The target is a bacterial dTDP-4-dehydrorhamnose 3,5-epimerase.

Target sequence: MKFIETPLKDVYILEPAVFGDQRGFFMETWNREKFREAGFDLDFVQDNHSRSARGILRGLHFQMEHTQGKLVRVTSGEVFDVAVDLRQSSPTLGQWFGVSLSAENQRMLWVPPGFAHGFYVTSEYADFLYKCTDSYHPASEQTLAWDDPTVGIEWPVPAGETPQLSAKDGEGHNWESCPRFD

Starting nanobody sequence: EVQLVESGGGLVQPGGSLRLSCAASGFTISDYVMSWVRQAPGKGLEWIGRIFTDGSTNYNPSLKSLVTISRDNSKNTLYLQMNSLRAEDTATYYCARGYFGYRYDGDKTKLVMAYWGQGTTVTVSS

Predicted complex (target, then binder):
Amino acid sequence: MKFIETPLKDVYILEPAVFGDQRGFFMETWNREKFREAGFDLDFVQDNHSRSARGILRGLHFQMEHTQGKLVRVTSGEVFDVAVDLRQSSPTLGQWFGVSLSAENQRMLWVPPGFAHGFYVTSEYADFLYKCTDSYHPASEQTLAWDDPTVGIEWPVPAGETPQLSAKDGEGHNWESCPRFD
Amino acid sequence: EVQLVESGGGLVQPGGSLRLSCAASGFTISDYVMSWVRQAPGKGLEWIGRIFTDGSTNYNPSLKSLVTISRDNSKNTLYLQMNSLRAEDTATYYCARGYFGYRYDGDKTKLVMAYWGQGTTVTVSS
């Protein structure tokens, strides 16, 4: 497992060791002891799986209470995955990090508590799997607007197309009104 | 249409000072976080600093003593004051609206800006 630092403190790209032959492959995507030895003492309590079609955008989500860290990966298809720093005292507050996650590249992202998180589906469909450090808490879930011009996320949306979002995700906070973490 | 036009670049001697301007149109500059970035020849983009909507500033620690960002809201213009210039400060300088991001691409992290100008070139040489 490679742990690759990003410009956003505490956000990491993870690349599993993949062992394969003609029959297929094996990779270890989570191992508590190996992660702890690398400095990640994490306690996951919920796993989620979604399937979304091309052009679907989900996010940018965060929970003000029951705040979640997320270990995310794609098992079929490809997404562009984005984290935005919401930590008020962070030198990278308001900045974003984006990376393609796919079945082909087998890449994972660690998104710690204090970030807004979302993704955009670039394949025909994508199966998005993630482990959470705290349970889903809908009463405290908030959304940062995917298209907020101050945060300025560059989504890989083809010319002339518009992402499809839920009503809730389409009504996210602008940057000025978005809650921050202490 | 959002436009950002940088000016004030040119040739300057080492130890000199220069003020760059960024004229904004299509939006009100005081409503957004605004940033300065630069690109030295053959190098990637480097963040210089930003000014927040309340007028407070934040700088790249390696450049903090050399630069000052300000704005004139009546002219809808952003400024970058640079002092004690060195040959390593030779670059194209850009202003940008908002924050910036990073994209992991080709096993490298690249700085990304959604709204930025054409740039103005500063050459520091004797």

All structures and binding outcomes described here are computed predictions, and none comes from an experiment.

## Variant 1: position 102

Lysine in place of Tyr102, in the binder's CDR3 loop, gives a large predicted loss against the starting design, which is the initial reference. The tyrosine lies against target Pro7, Leu8 and Phe97, while its backbone hydrogen-bonds to those of target Trp96 and Gly98. With lysine, no reliable complex is modelled, probably because a charged group suits this nonpolar patch poorly. Tyr102 stays.

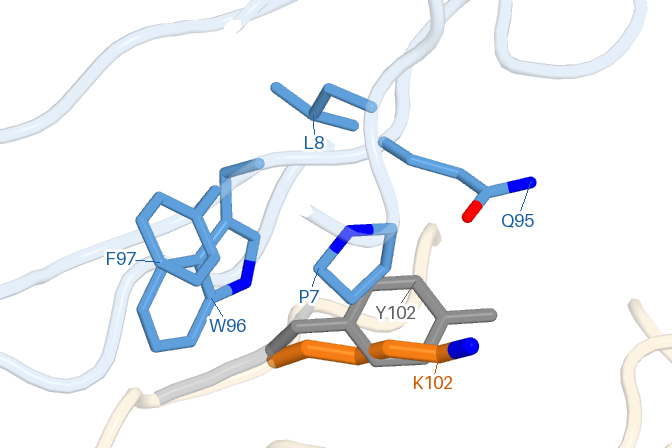
Lysine in place of Tyr102, with the old side chain gray, the new one orange, and target Pro7, Leu8, Gln95, Trp96 and Phe97 blue. Each close-up shows one of several predicted models, with close polar atoms joined by dashes; the discussion ignores those that don't recur across predictions.

## Variant 2: position 101

Methionine in place of Gly101 in CDR3 is predicted to destabilize the complex severely. The glycine only grazes target Trp96, yet the variant cannot be placed on the target with confidence. The loop may need glycine's small size or backbone freedom here, and the mutation is dropped.

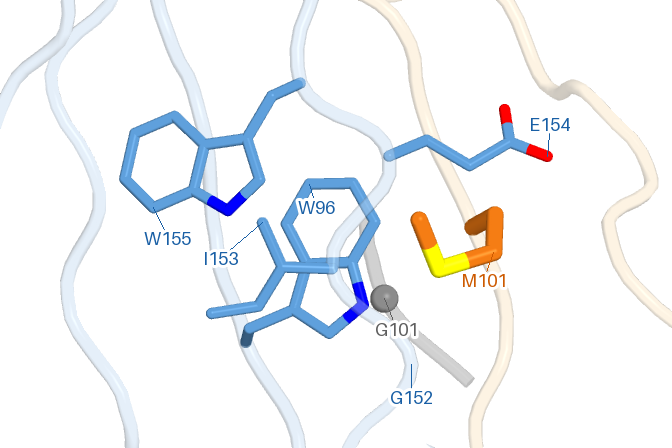
Methionine in place of Gly101, overlaid on the reference pose near target Trp96, Gly152, Ile153, Glu154 and Trp155.

## Variant 3: positions 33 and 100

With tyrosine in place of Val33 in CDR1 and leucine in place of Phe100 in CDR3, the binder comes out behind in the prediction. Valine's packing against target Thr150 gives way to a glancing contact with target Trp175. Leucine preserves the contact with target Gln95 and adds a backbone hydrogen bond to target Trp96. Neither mutation can be blamed individually, and neither is kept.

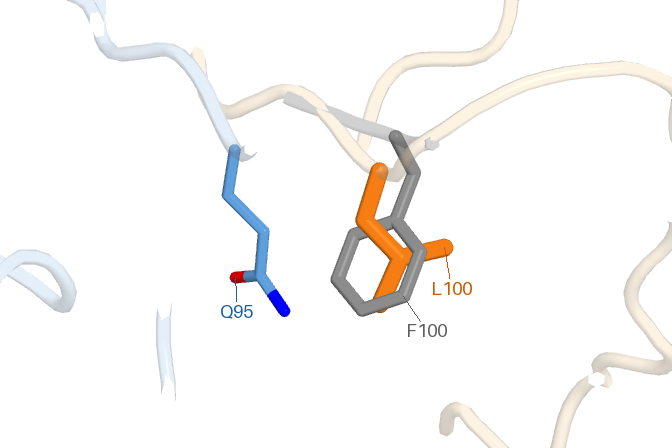
Leucine in place of Phe100, beside target Gln95.

## Variant 4: position 109

Valine in place of Thr109 in CDR3 is predicted to be neutral. The two side chains have similar branched shapes and both rest on target Pro7, which suggests that the threonine hydroxyl contributes little. The reference keeps threonine.

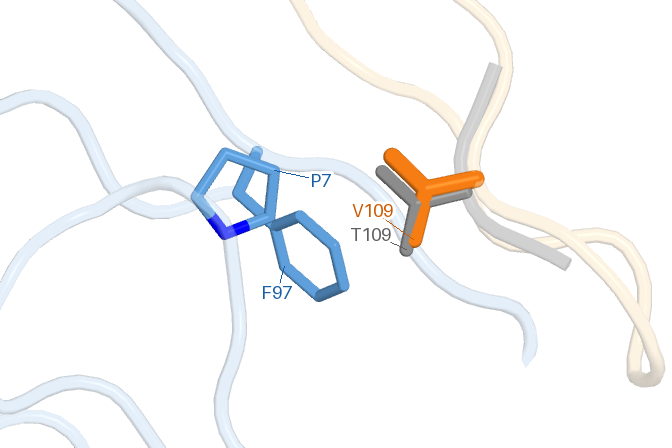
Valine in place of Thr109, with target Pro7 and Phe97.

## Variant 5: positions 99 and 101

Arginine in place of Tyr99 and tyrosine in place of Gly101, both in CDR3, are together predicted to diminish binding sharply. In the reference, Tyr99 contacts target Leu93, Gly94, Thr150 and Trp175 and shares a backbone hydrogen bond with that threonine. The variant yields no dependable binding geometry and is set aside. Charge in a largely nonpolar site, crowding at binder position 101, or both could be responsible.

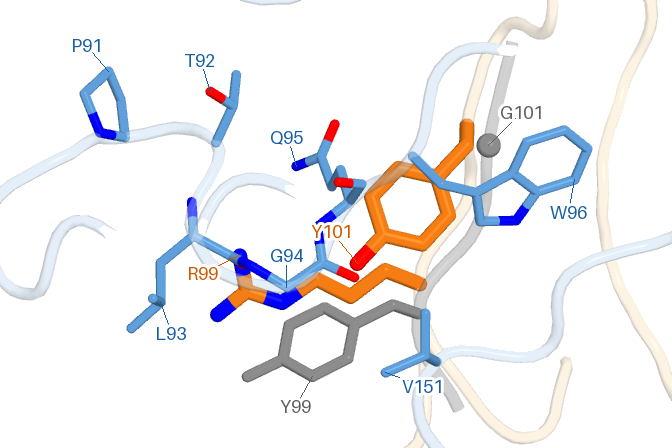
Arginine in place of Tyr99 and tyrosine in place of Gly101, overlaid on the reference pose near target Leu93, Gly94, Gln95, Trp96 and Val151.

## Variant 6: position 98

A large predicted loss follows from arginine in place of Gly98 in the binder's CDR3. Where glycine only brushes target Pro149 and Thr150, arginine presses against both and hydrogen-bonds to the proline's backbone. However, binder Tyr32 loses its contact with target Pro149, as does binder Ala114 with target Gly152. The long side chain may make room for itself at its neighbours' expense. Glycine is retained.

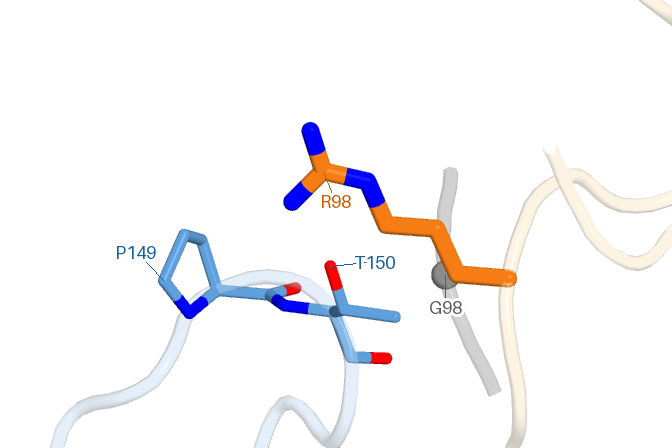
Arginine in place of binder Gly98, with target Pro149 and Thr150.

## Variant 7: position 99

Phenylalanine in place of Tyr99 in CDR3 is predicted to be beneficial. The ring still meets target Gly94, Thr150 and Trp175 and the backbone bond persists, but packing shifts from target Leu93 to Val151. Elsewhere, binder Arg50 gains a hydrogen bond to the backbone of target Pro91, and binder Thr53 gains one to target Glu176, while binder Ala114 leaves target Gly152. Removing the hydroxyl plausibly lets the ring settle better among nonpolar groups. This variant becomes the reference.

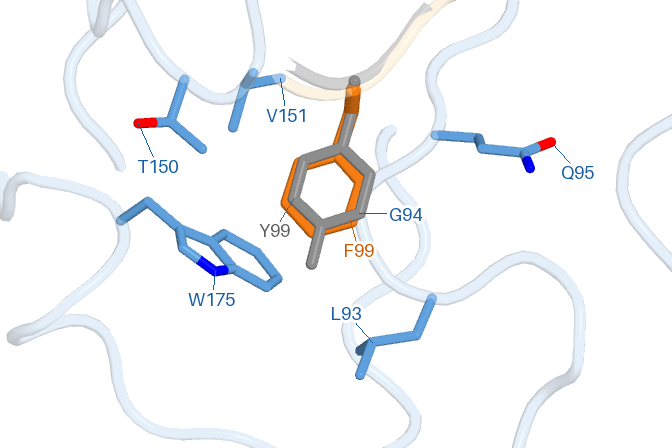
Phenylalanine in place of Tyr99, among target Leu93, Gly94, Gln95, Thr150, Val151 and Trp175.

## Variant 8: positions 33 and 100

Combining tyrosine in place of Val33 in CDR1 with serine in place of Phe100 in CDR3 is predicted to be deleterious. The tyrosine contacts target Thr150 and Trp175 and hydrogen-bonds to the latter, while serine replaces packing against target Gln95 with a hydrogen bond. Binder Thr53, however, loses its bond to target Glu176. Both variants carrying Tyr33 fall behind, hinting that the ring is too bulky there, although neither isolates it. The reference is unchanged.

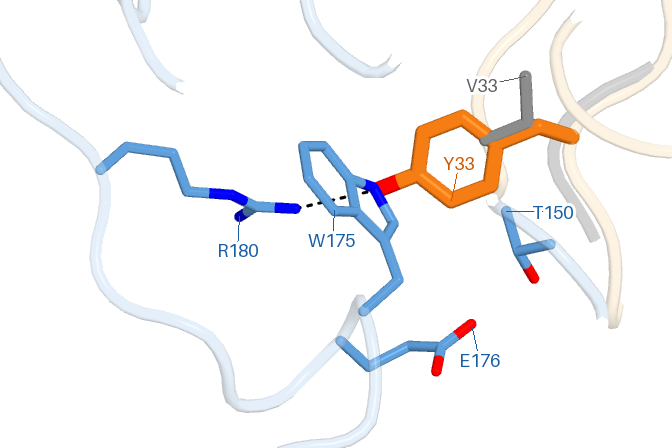
Tyrosine in place of Val33, with target Thr150, Trp175, Glu176 and Arg180.

## Variant 9: position 100

Glycine in place of Phe100 in CDR3 comes out ahead in the prediction. The ring's contact with target Gln95 disappears, and glycine forms a backbone hydrogen bond with target Trp96. Binder Phe99 now lies against target Gln95 and bonds to it through its own backbone, giving up target Val151. A close approach of like charges, binder Asp107 and target Glu15, also disappears. Shedding bulk may let the loop seat more comfortably. Gly100 joins Phe99 in the reference.

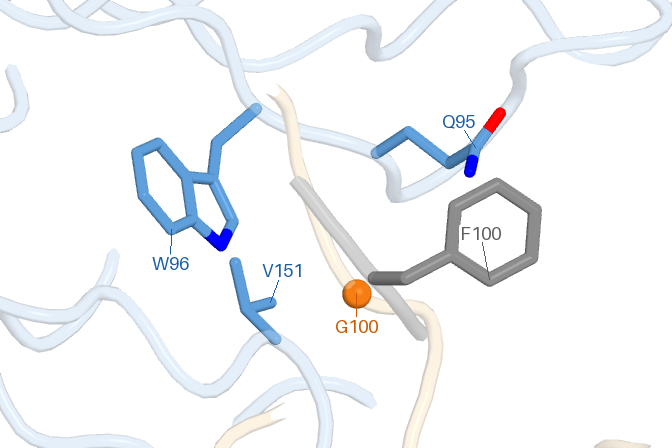
Glycine in place of Phe100, with target Gln95, Trp96 and Val151.

## Variant 10: position 104

Leucine in place of Tyr104 in CDR3 leaves predicted binding about the same. It keeps the backbone bond to target Gly98 and the contact with target Val99, but lacks tyrosine's reach to target Ile13, Phe97 and Arg107. The hydrogen bonds from binder Thr53 to target Glu176 and from binder Phe99 to target Gln95 also lapse. Backbone pairing may matter more here than the ring's broad coverage. Tyr104 remains.

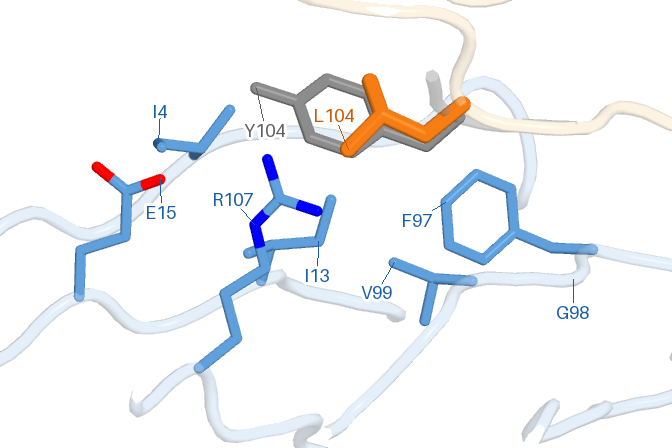
Leucine in place of Tyr104, with target Ile13, Phe97, Gly98, Val99 and Arg107.

## Variant 11: positions 50 and 56

Asparagine in place of Arg50 and lysine in place of Ser56, both in CDR2, are jointly predicted to boost binding. The arginine hydrogen-bonds to target Gln95 and the backbone of target Pro91, and also leans on that glutamine. Asparagine makes no lasting target contact, nor does either residue at binder position 56. Binder framework residue Trp47 now meets target Gln95, while binder Tyr32 loses target Pro149 and binder Phe99 loses its bond to target Gln95.

The contacts do not readily explain the gain, though removing arginine may let the framework approach. Both mutations enter the reference, with their separate contributions unresolved.

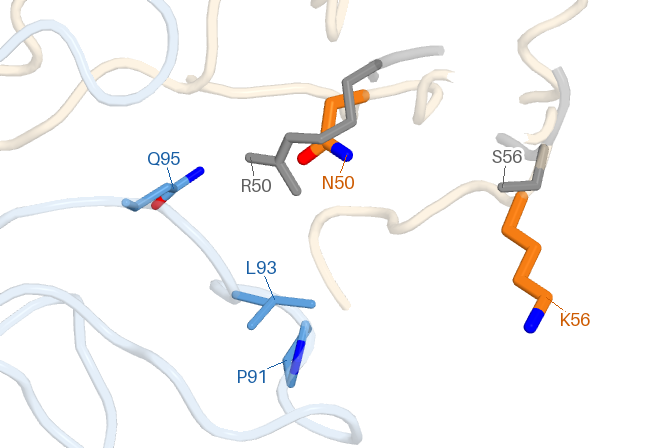
Asparagine in place of Arg50 and lysine in place of Ser56, with target Pro91, Leu93 and Gln95.

## Variant 12: positions 100 and 102

A variant with threonine in place of Gly100 and isoleucine in place of Tyr102, both in CDR3, comes out level in the prediction. Isoleucine reproduces tyrosine's backbone bonds and its packing against target Pro7, Leu8 and Phe97, suggesting that this patch needs a hydrophobic partner but not necessarily a ring. Threonine only skims target Gln95 and Trp96, without glycine's backbone bond. Binder Phe99 loses target Gln95, while binder Thr53 and Arg103 gain packing against target Glu176 and Trp96, respectively. Neither mutation is adopted.

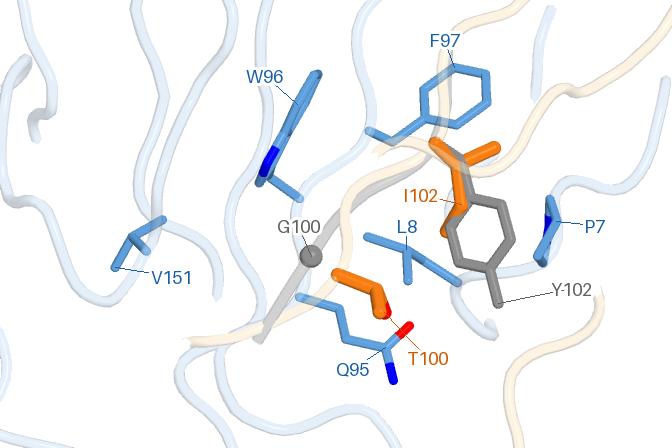
Isoleucine in place of Tyr102 and threonine in place of Gly100, with target Pro7, Leu8, Gln95, Trp96 and Phe97.

## Variant 13: position 99

Lysine in place of Phe99 in CDR3 is predicted to be strongly deleterious. It retains the backbone bond with target Thr150 and adds hydrogen bonds to target Gln95 and the backbone of target Leu93. Its packing, though, shrinks to target Gly94 and Gln95, whereas phenylalanine also covers target Leu93, Thr150, Val151 and Trp175. The new polar bonds apparently cannot make up for lost nonpolar contact and the introduction of a charge. Phe99 stays.

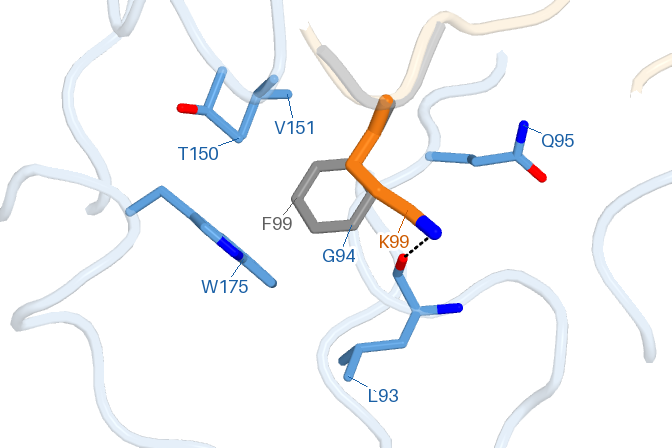
Lysine in place of Phe99, among target Leu93, Gly94, Gln95, Thr150, Val151 and Trp175.

## Variant 14: positions 52 and 100

Tyrosine in place of Phe52 in CDR2, paired with aspartate in place of Gly100 in CDR3, is predicted to destabilize the complex greatly. In the reference, the phenylalanine rests on target Leu93 and the glycine pairs with the backbone of target Trp96. No convincing arrangement emerges for the variant, which is discarded. Either a hydroxyl beside leucine or a charge close to the target's backbone could be costly, and the two effects cannot be separated.

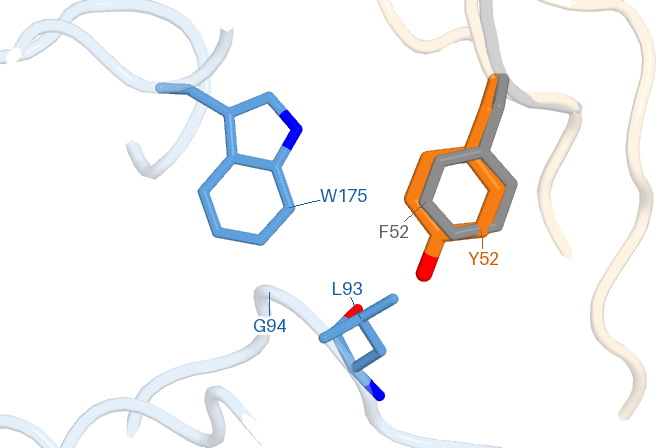
Tyrosine in place of Phe52, overlaid on the reference pose near target Leu93, Gly94 and Trp175.

## Variant 15: position 103

Isoleucine in place of Arg103 in CDR3 brings no clear predicted gain or loss. Both residues contact target Phe80, and isoleucine exchanges arginine's hydrogen bond to the backbone of target Glu154 for packing against target Trp96. The positive charge therefore seems dispensable, but the reference keeps arginine.

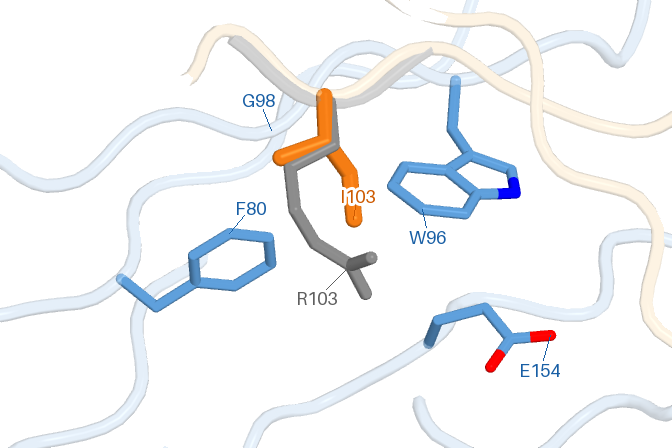
Isoleucine in place of Arg103, with target Phe80, Trp96, Gly98 and Glu154.

## Variant 16: positions 99 and 104

Together, proline in place of Phe99 and valine in place of Tyr104 in CDR3 are predicted to be neutral. Proline holds on to target Gly94, Gln95, Thr150 and Val151 but not Leu93 or Trp175, and its backbone bond is to target Gln95 instead of Thr150. Valine keeps target Phe97 and Val99 and the backbone bond to target Gly98.

Elsewhere, binder Thr53, Lys56 and Arg103 gain contacts with target Glu176, Gln88 and Trp96, respectively, while binder Pro61 loses target Pro91 and binder Tyr102 loses target Phe97. Smaller nonpolar residues appear tolerable in this combination, perhaps helped by these adjustments. The pair is not carried forward.

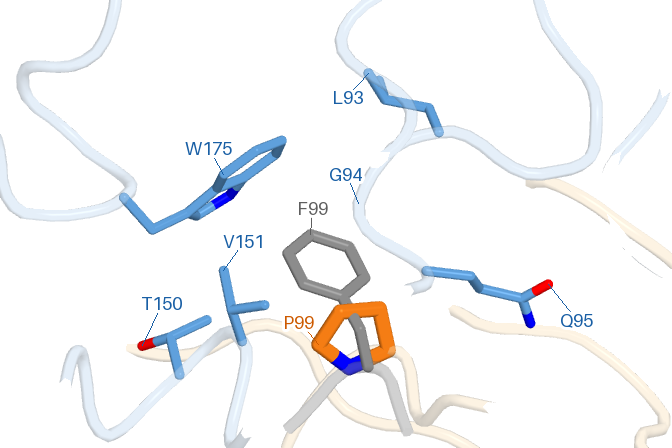
Proline in place of Phe99, among target Leu93, Gly94, Gln95, Thr150, Val151 and Trp175.

## Variant 17: position 99

Tyrosine in place of Phe99, restoring the starting CDR3 residue, comes out far behind in the prediction. It gains a hydrogen bond to target Trp175 but loses contact with target Val151. In the binder framework, Trp47 and Pro61 part from target Gln95 and Pro91, respectively, and binder Asn58 shifts its hydrogen bond from the backbone of target Ser90 to that of Pro91. Accommodating the hydroxyl may displace the binder enough to disturb these more distant contacts. Phenylalanine is retained.

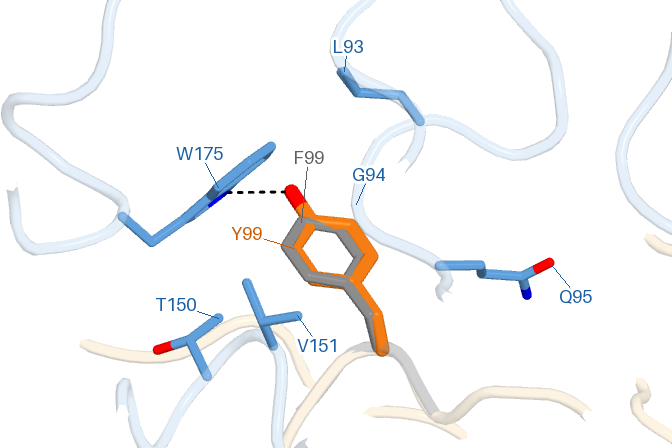
Tyrosine in place of Phe99, among target Leu93, Gly94, Gln95, Thr150, Val151 and Trp175.

## Variant 18: position 100

Predicted binding is essentially unchanged with serine in place of Gly100 in CDR3. Serine makes only faint contact with target Gln95 and Trp96 and lacks glycine's backbone bond. Binder Phe99 loses target Gln95, while binder Thr53 gains packing against target Glu176. Modest size thus seems more important here than the bond, and the tolerance of serine casts further suspicion on binder Tyr33 in variant 8, albeit in a different background. The reference stands.

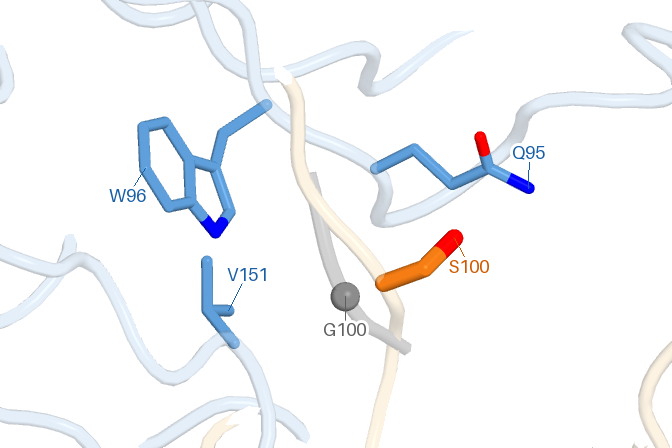
Serine in place of Gly100, with target Gln95, Trp96 and Val151.

## The resulting design and the target's preferences

The best design is variant 11, which shows a large predicted gain over the start and a confidently modelled interface. It carries asparagine in place of Arg50, lysine in place of Ser56, phenylalanine in place of Tyr99 and glycine in place of Phe100.

Final sequence: EVQLVESGGGLVQPGGSLRLSCAASGFTISDYVMSWVRQAPGKGLEWIGNIFTDGKTNYNPSLKSLVTISRDNSKNTLYLQMNSLRAEDTATYYCARGFGGYRYDGDKTKLVMAYWGQGTTVTVSS

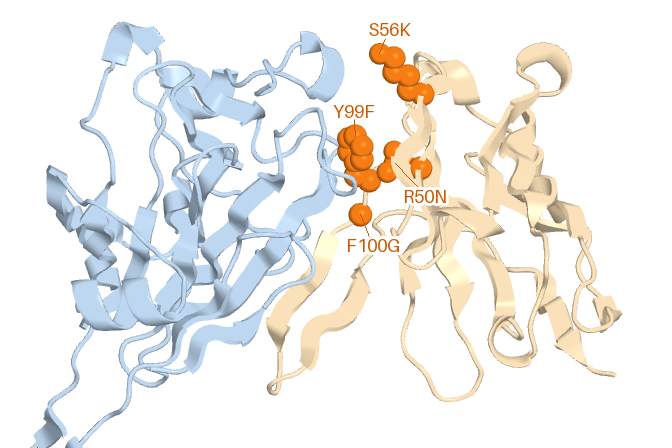
The whole final complex, with the target pale blue, the binder pale orange and the side chains that differ from the start as orange spheres.

The predictions favor a CDR3 that pairs its backbone with the target strand from Trp96 to Gly98, chiefly through binder positions 102 and 104, and covers the adjoining surface with hydrophobic side chains. Tyrosine serves at both positions, and aliphatic residues are tolerated in the combinations tried. Binder position 99 is best kept nonpolar, with phenylalanine spanning target Leu93, Thr150, Val151 and Trp175. A small, uncharged residue is favored at binder position 100 and glycine at 101, whereas 103 and 109 accept nonpolar alternatives.

Around this loop, the modelled interface draws on binder Val33, Trp47, Phe52 and Pro61 for packing and on binder Thr53 and Asn58 for hydrogen bonds, with binder Asn50 and Lys56 favored as a pair. The predictions argue against positive charge at binder positions 99 and 102, a ring hydroxyl at 99, and bulky residues at 98, 101 and probably 33 and 100. They give little reward to an added hydrogen bond that comes at the cost of the surrounding packing.